Client: My target is an Oxalobacteraceae protein with a lysozyme inhibitor LprI-like N-terminal domain, and the sequence may cover just one domain.

Target: MKMPHVLAGLLLVISGAAAAQDQALLQEALKDCDKNQLTMNVCASHRYTAADQILNQQYKKLMAQQDATGKQRLRDAQRAWIGFRDKDCLANTGLREESGSIWPLLHFSCLERHTVQRSEDLKVQACGMEGCAR

Starting minibinder: QQQQQQNQLTQQTIQLLTIAIFRFEQNAEEYPPKQIDEALKEVRRRQRFVQRELAAAEQRGDVIAEYQARQLKAALDRLENVLNELEKRKQ

Predicted starting complex, target first:
Amino acid sequence: MKMPHVLAGLLLVISGAAAAQDQALLQEALKDCDKNQLTMNVCASHRYTAADQILNQQYKKLMAQQDATGKQRLRDAQRAWIGFRDKDCLANTGLREESGSIWPLLHFSCLERHTVQRSEDLKVQACGMEGCAR
Amino acid sequence: QQQQQQNQLTQQTIQLLTIAIFRFEQNAEEYPPKQIDEALKEVRRRQRFVQRELAAAEQRGDVIAEYQARQLKAALDRLENVLNELEKRKQ
């Protein structure tokens, strides 16, 4: 299995100065998310990224509890859920080209809302009938 | 541990690509045509690589890797669209 070379990301496409610029933009937006449309968009994408990380952790936890049949069912369920979330957000917020500068805020907020809910659902499933012990 | 760290680094890459898209959209006039051309070439090279990684993740049933590859592809496609629009303006 090969590690993805895309970890170098966009920085290899442009320059190292651009990477520092993008990291600085993120850090400045986090200081005041409501300042303008750009900072709202950046902060929404950041909130979605954080929610996605939590979801991945919850998915791995539940997966580790499953036997082979349960693992396959959970993979299928998660794949279907990803498809549903993406289509639901498309229906609710349209495409970037169909909207103005507010689109990333709406899009990433929709993705975040679904992702937070899915994480909670998986957390409950990992607890079983006895409820969460931890 | 290795896989968890790899997944987190991939998520950070997707986040930085998203921020770069916002930067290009906001600062369209700051980029010389040659820089746009070079960025497009690299984006297209990365799209091909990510497409191969998506196929590999699907083959092994790795749902997290699969959807992360799809997110990377979507981010690269969005960046390509922005760069194509900037290229049209320089014409």
């Amino acid at each position: 299995m090969k590690m993805p070379h895309v970890l170098a990301g966009l920085l290899l496409v442009i320059s190292g100065a651009a990477a520092a610029q993008d990291q600085a933009l993120l850090q400045e937006a986090l200081k005041d998310c409501d300042k303008n449309q750009l900072t709202m968009n950046v902060c929404a994408s950041h909130r979605y990224t954080a929610a996605d990380q939590i979801l991945n952790q919850q998915y791995k936890k539940l997966m580790a509890q499953q036997d082979a049949t349960g693992k396959q069912r959970l993979r299928d369920a998660q794949r279907a859920w990803i498809g549903f979330r993406d289509k639901d957000c498309l229906a609710n917020t349209g495409l970037r080209e169909e909207s103005g500068s507010i689109w990333p805020l709406l899009h990433f907020s929709c993705l975040e809302r679904h992702t937070v809910q899915r994480s909670e659902d998986l957390k409950v499933q990992a607890c079983g009938m006895e409820g969460c012990a931890r | 541990q290795q896989q968890q760290q790899q997944n987190q680094l991939t998520q950070q890459t997707i986040q930085l690509l998203t921020i770069a898209i916002f930067r290009f959209e906001q600062n369209a006039e700051e980029y010389p045509p040659k820089q746009i051309d070079e960025a497009l070439k690299e984006v297209r090279r990365r799209q091909r690589f990510v497409q191969r990684e998506l196929a590999a993740a699907e083959q092994r049933g790795d749902v997290i890797a699969e959807y992360q590859a799809r997110q990377l592809k979507a981010a690269l496609d969005r960046l390509e669209n922005v760069l194509n629009e900037l290229e049209k303006r320089k014409q």

What is the site like?

Consultant: It is mostly helical, with a hydrophobic N-terminal stretch and a mixed surface of nonpolar and charged side chains. Every structure here, and every gain, loss or tie, is computed rather than measured. Each step changes the template, the best binder so far.

Client: What does p.Phe22Glu do, in the binder's first helix?

Consultant: The predicted effect is negative. Phe22 nestles against the target's Leu38, Asn41, Val42 and Pro104. Glutamate keeps Leu38, hydrogen-bonds to Asn41 and forms a salt bridge with Arg96, but these apparently cannot replace the ring's nonpolar coverage.

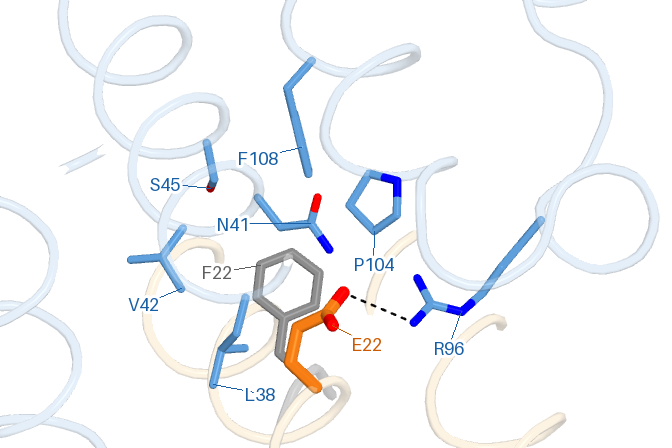
The change p.Phe22Glu near target Leu38, Asn41 and Arg96, with the old side chain gray, the new orange and target residues blue. Dashes in these pictures mark polar contacts in a single prediction; only those that persist from model to model count as bonds in the text.

Client: And p.Phe22Val?

Consultant: This too has a negative predicted effect. Valine reaches only the target's Leu38, suggesting that this patch needs size as well as hydrophobicity. Phe22 stays.

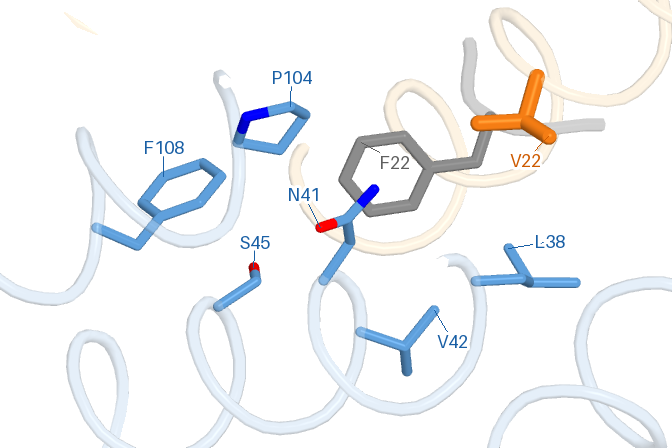
The change p.Phe22Val near target Leu38, Val42 and Pro104.

Client: What about p.Gln15Ser, on the same helix?

Consultant: The prediction is neutral, so the template stands. Glutamine hydrogen-bonds to the target's His46 and rests against Thr49, whereas serine bonds to Ser45, perhaps an even trade.

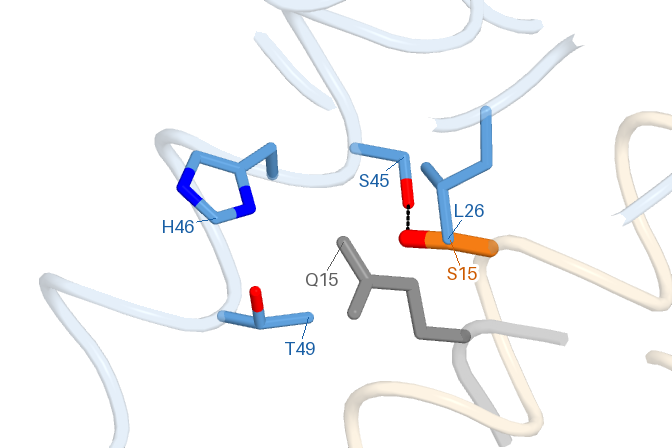
The change p.Gln15Ser near target Ser45, His46 and Thr49.

Client: In the second helix, p.Arg46Ser?

Consultant: Again neutral, and not kept. Arginine only grazes the target's Val6 and Leu12, and serine is similarly marginal beside Val6, Leu7 and Leu10.

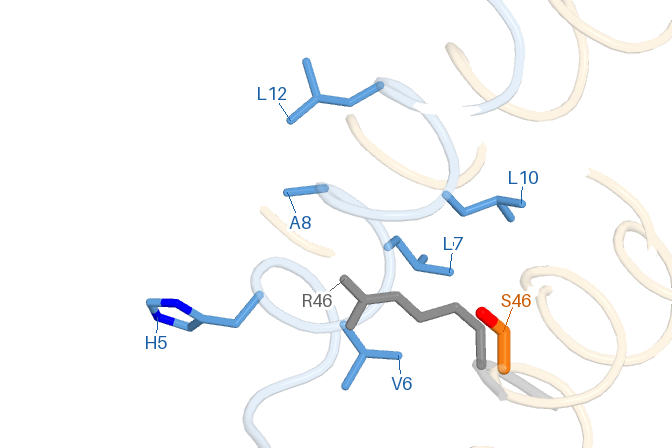
The change p.Arg46Ser near target Val6, Leu7 and Leu10.

Client: Suppose we combine p.Leu9Gln, p.Arg60Glu and p.Glu66Leu?

Consultant: Their predicted effect is neutral, leaving the template unchanged. Binder positions 9 and 60 have no lasting target contact before or after. In the third helix, Leu66 gives up glutamate's salt bridge with target Arg79, with no evident net cost to the group.

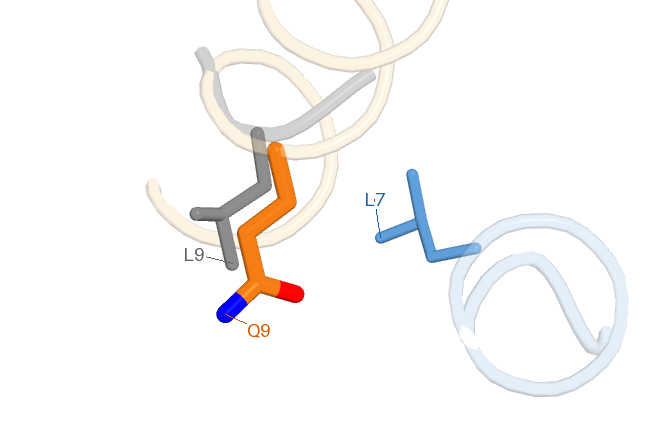
The change p.Leu9Gln near target Leu7.

Client: How does p.Arg46Gln compare?

Consultant: It comes out neutral and is set aside. Glutamine sits more firmly against the target's Val6 than arginine does, evidently without making much difference.

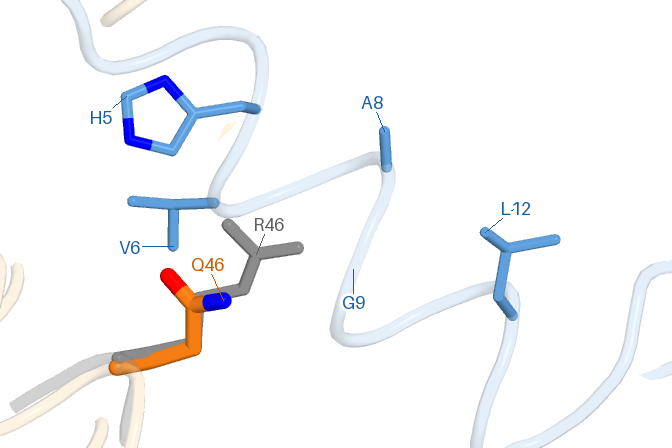
The change p.Arg46Gln near target Val6, Gly9 and Leu12.

Client: And p.Phe49Gln, a turn further along?

Consultant: The predicted effect is positive, and this becomes the template. Phenylalanine leans on the target's Val6, while glutamine has no persistent partner here. The binder shifts position, but the contacts themselves do not explain the gain.

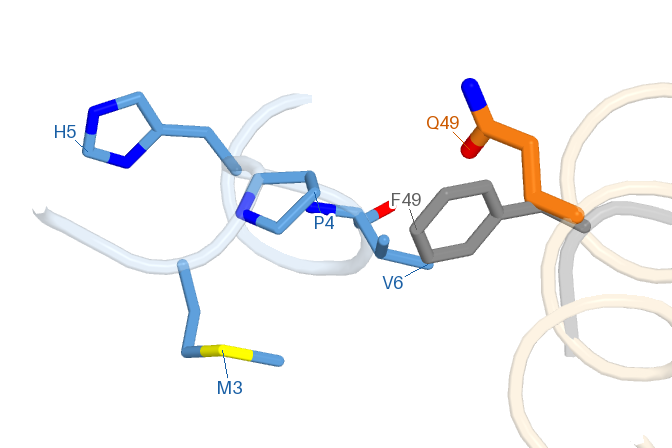
The change p.Phe49Gln near target His5 and Val6.

Client: What follows from p.Gln15Leu, p.Leu16Gln and p.Arg46Leu together?

Consultant: A positive predicted effect, so all three join the template. Leu15 trades a hydrogen bond for packing against the target's Ser45, His46 and Thr49. Gln16 leaves target Asp22 and just brushes Ile14. Leu46 meets target Val6 and Gly9, where arginine had no stable contact in the previous template, and the binder shifts again. Better nonpolar matching is plausible, though no single change can take the credit.

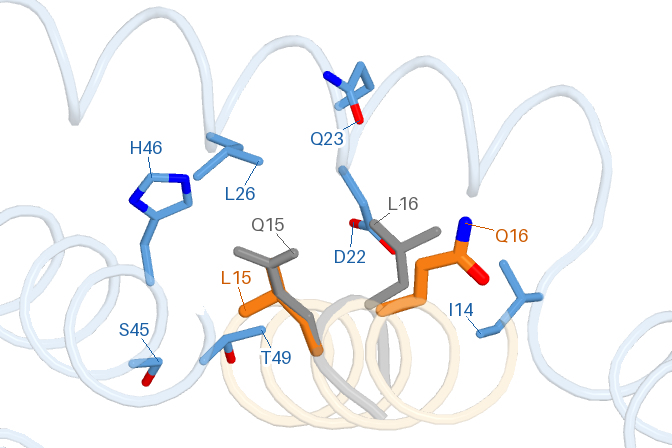
The changes p.Gln15Leu and p.Leu16Gln near target Ile14, Asp22, Ser45, His46 and Thr49.

Client: Next, p.Ala20Ile, p.Glu42Asp and p.Gln68Glu?

Consultant: Here the predicted effect is strongly negative, and none is kept. Ile20 touches the target's Ile14, as alanine does. The shorter Asp42 retains target Val13 but loses Gly9 and Leu12, while Glu68 gains a hydrogen bond to Asn56. Both recently added leucines also lose some contact. Looser packing may be responsible, but the three changes cannot be separated.

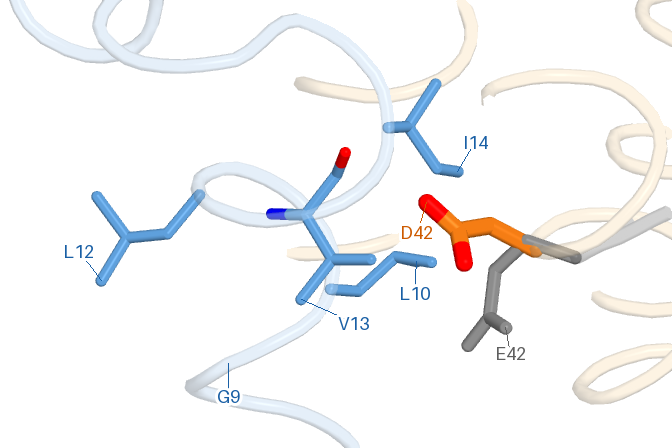
The change p.Glu42Asp near target Gly9, Leu12 and Val13.

Client: What about p.Ile19Val, in the first helix?

Consultant: Its predicted effect is negative, so isoleucine stays. Both side chains meet the target's Asp22, but valine touches Leu25 instead of Leu26. The smaller residue probably fills this space less well.

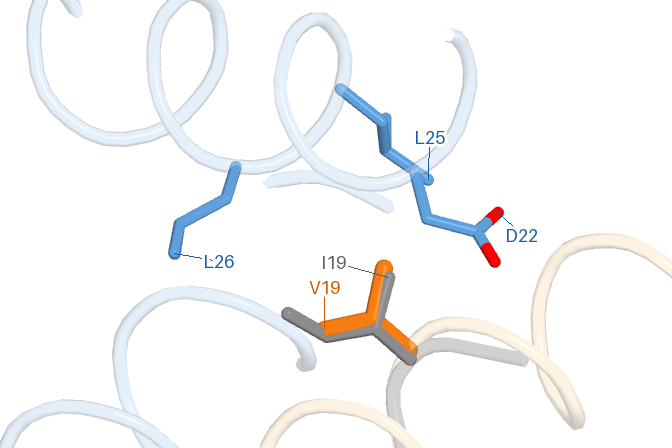
The change p.Ile19Val near target Asp22, Leu25 and Leu26.

Client: In the third helix, p.Ile64Gln, p.Tyr67Thr and p.Leu72Phe?

Consultant: The set has a strongly negative predicted effect and is dropped. Ile64 lies against the target's Asn56, Tyr59 and Lys60, whereas glutamine only skims Lys60. Thr67 loses tyrosine's hydrogen bonds to target Tyr48, Asp52 and Arg85, plus its contact with Ile82. Phe72 adds packing against target Met3, Val6 and Leu7, apparently too little to compensate.

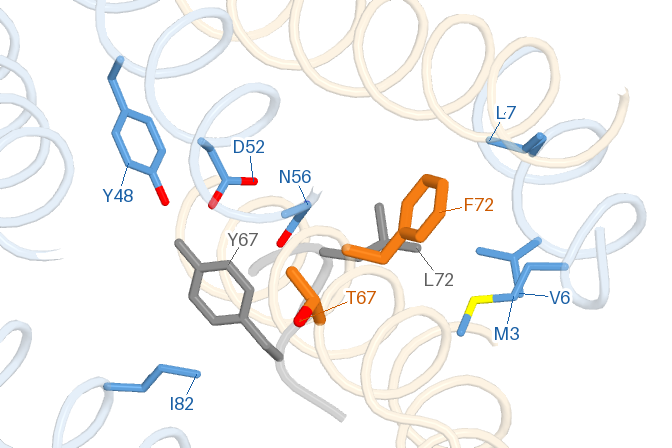
The changes p.Tyr67Thr and p.Leu72Phe near target Met3, Val6, Tyr48, Asp52 and Ile82.

Client: And p.Gln6Arg, p.Asn7Phe and p.Phe24Arg?

Consultant: Strongly negative in the prediction, so the template holds. The original first-helix residues touch the target only lightly, and their replacements make no sustained contact. The binder moves, losing Gln11's hydrogen bond to target Asp52 and Leu15's contact with target His46. The harm may therefore be indirect.

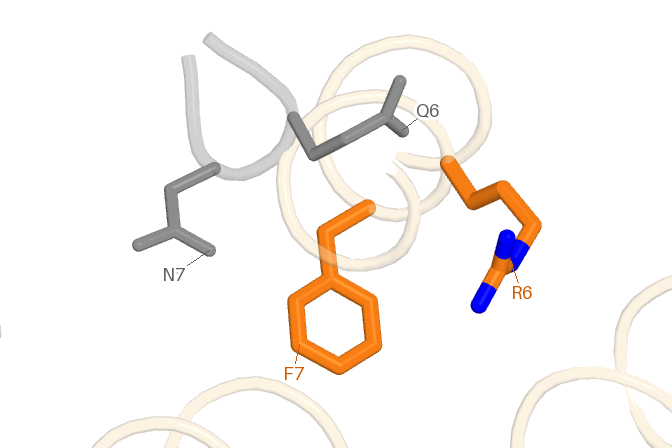
The changes p.Gln6Arg and p.Asn7Phe, with the old binder laid onto the new pose and no target residue close enough to draw.

Client: What does p.Tyr67Asp do alone?

Consultant: The predicted effect is positive, making this the new template. Aspartate gives up tyrosine's hydrogen bonds to the target's Tyr48 and Asp52, but keeps Ile82 and forms a salt bridge with Arg85. That pairing seems to outweigh the like charges of target Asp52 and Asp86 nearby. Losing tyrosine is thus not necessarily costly.

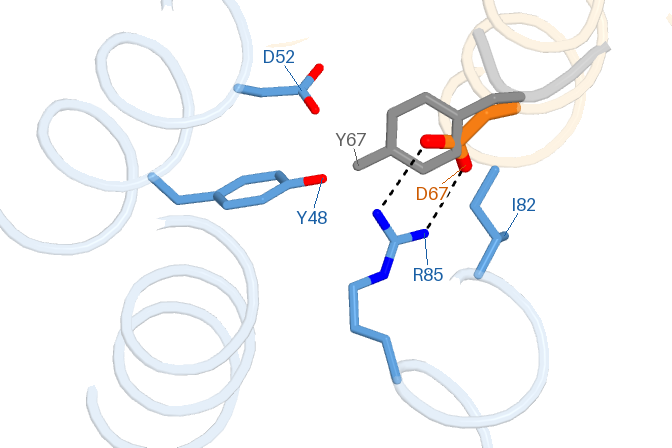
The change p.Tyr67Asp near target Asp52, Ile82 and Arg85.

Client: Further along that helix, p.Arg78Glu?

Consultant: That gives a negative predicted effect, and arginine remains. Both residues lie against the target's Trp103. Glutamate also reaches Arg96, but sits near the like-charged Glu97. Repulsion may contribute, as may a shift that pulls binder Leu15 off target Ser45 and His46.

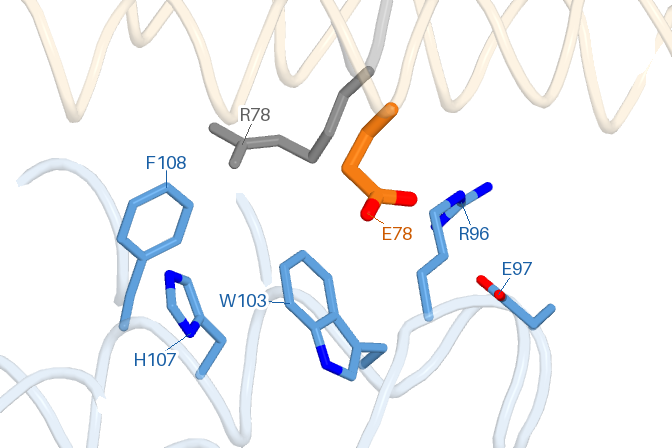
The change p.Arg78Glu near target Arg96, Glu97 and Trp103.

Client: And p.Leu9Gln by itself?

Consultant: Neutral in the prediction, and not adopted. In this template Leu9 touches the target's Leu7. Glutamine loses that contact, which appears dispensable.

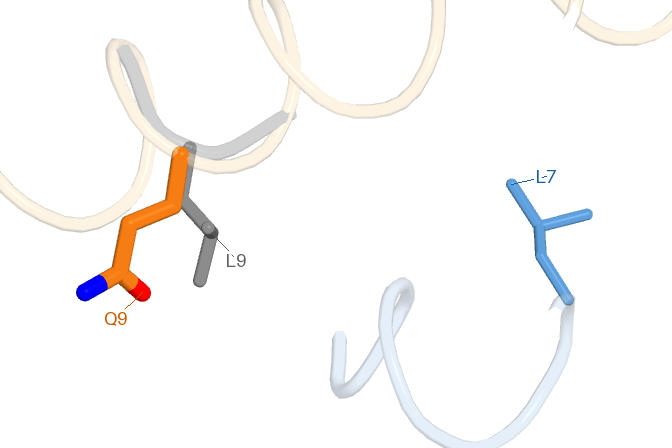
The change p.Leu9Gln near target Leu7.

Client: What about p.Asn27Thr, p.Arg60Val and p.Ile64Leu?

Consultant: The predicted effect is neutral, so the template continues. Binder position 27, in a loop, stays clear of the target, and Val60 loses only a faint touch on target Met1. Leu64 covers the target's Asn56, Tyr59 and Lys60 just as isoleucine does, suggesting either side chain suits.

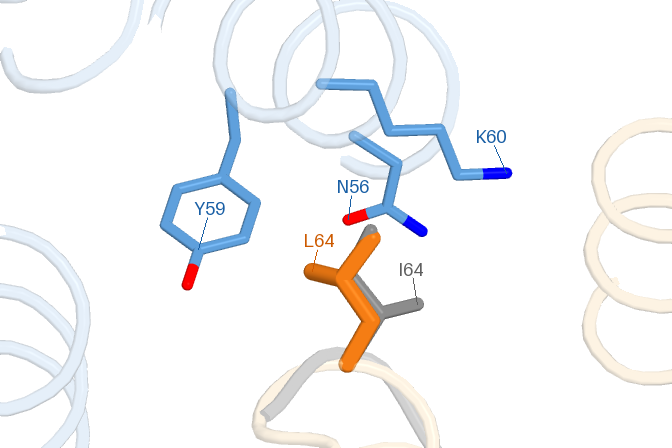
The change p.Ile64Leu near target Asn56, Tyr59 and Lys60.

Client: How do p.Gln16Asp, p.Glu25Phe and p.Glu42Lys fare?

Consultant: Together their predicted effect is negative, and they are discarded. Asp16 sits at the fringe of the target's Asp22. Phe25 rests against target Arg96 but cannot keep glutamate's salt bridge, and Lys42 holds target Val13 while losing Leu12. Any of these could contribute.

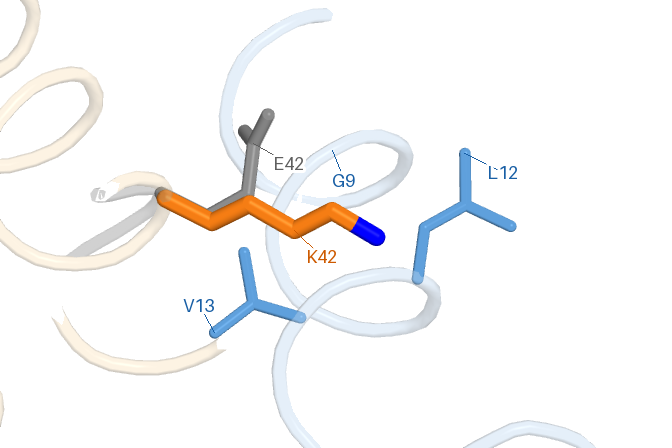
The change p.Glu42Lys near target Gly9, Leu12 and Val13.

Client: And p.Thr18Asn?

Consultant: The prediction is neutral, so threonine stays. Either residue lies against the target's Phe108, and nearby contacts rearrange without clear benefit.

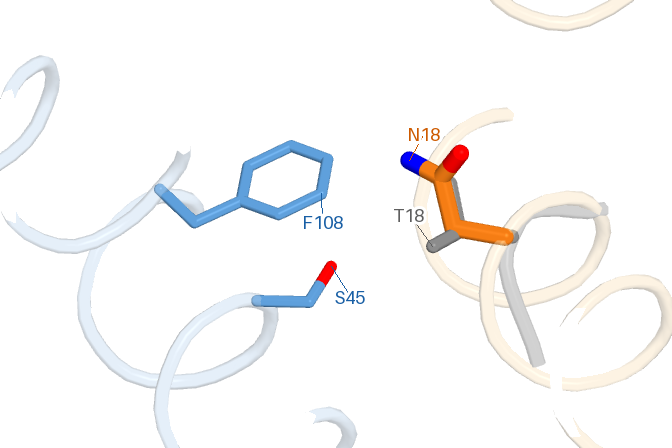
The change p.Thr18Asn near target Ser45 and Phe108.

Client: Which design is best overall?

Consultant: The template carrying p.Gln15Leu, p.Leu16Gln, p.Arg46Leu, p.Phe49Gln and p.Tyr67Asp. It is predicted to be far better than the start, with a confidently modelled interface.

Final design: QQQQQQNQLTQQTILQLTIAIFRFEQNAEEYPPKQIDEALKEVRRLQRQVQRELAAAEQRGDVIAEDQARQLKAALDRLENVLNELEKRKQ

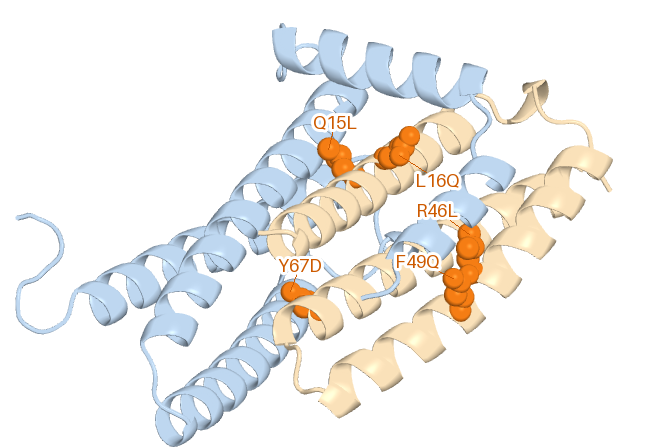
The whole final complex, with the target pale blue, the binder pale orange and side chains differing from the start as orange spheres.

Client: So what does this target want from a binder?

Consultant: On the first helix, the predictions favor a large hydrophobic residue like Phe22 against the target's Leu38, Val42 and Pro104, and isoleucine over valine at 19. On the third, they favor Asp67 facing target Arg85, and arginine over glutamate at 78, beside target Trp103 and Glu97. Glutamine is preferred to phenylalanine at binder position 49, for unclear reasons.

Grouped changes give weaker support for binder leucines at 15 and 46, an aliphatic residue at 64, Glu25 paired with target Arg96, and Glu42 along the target's N-terminal stretch. Binder positions 9 and 18 tolerate the polar swaps tried. The predictions argue against shrinking the first helix's hydrophobic anchors, placing an acid at 78, or assuming that residues at the edge of the interface are free to change.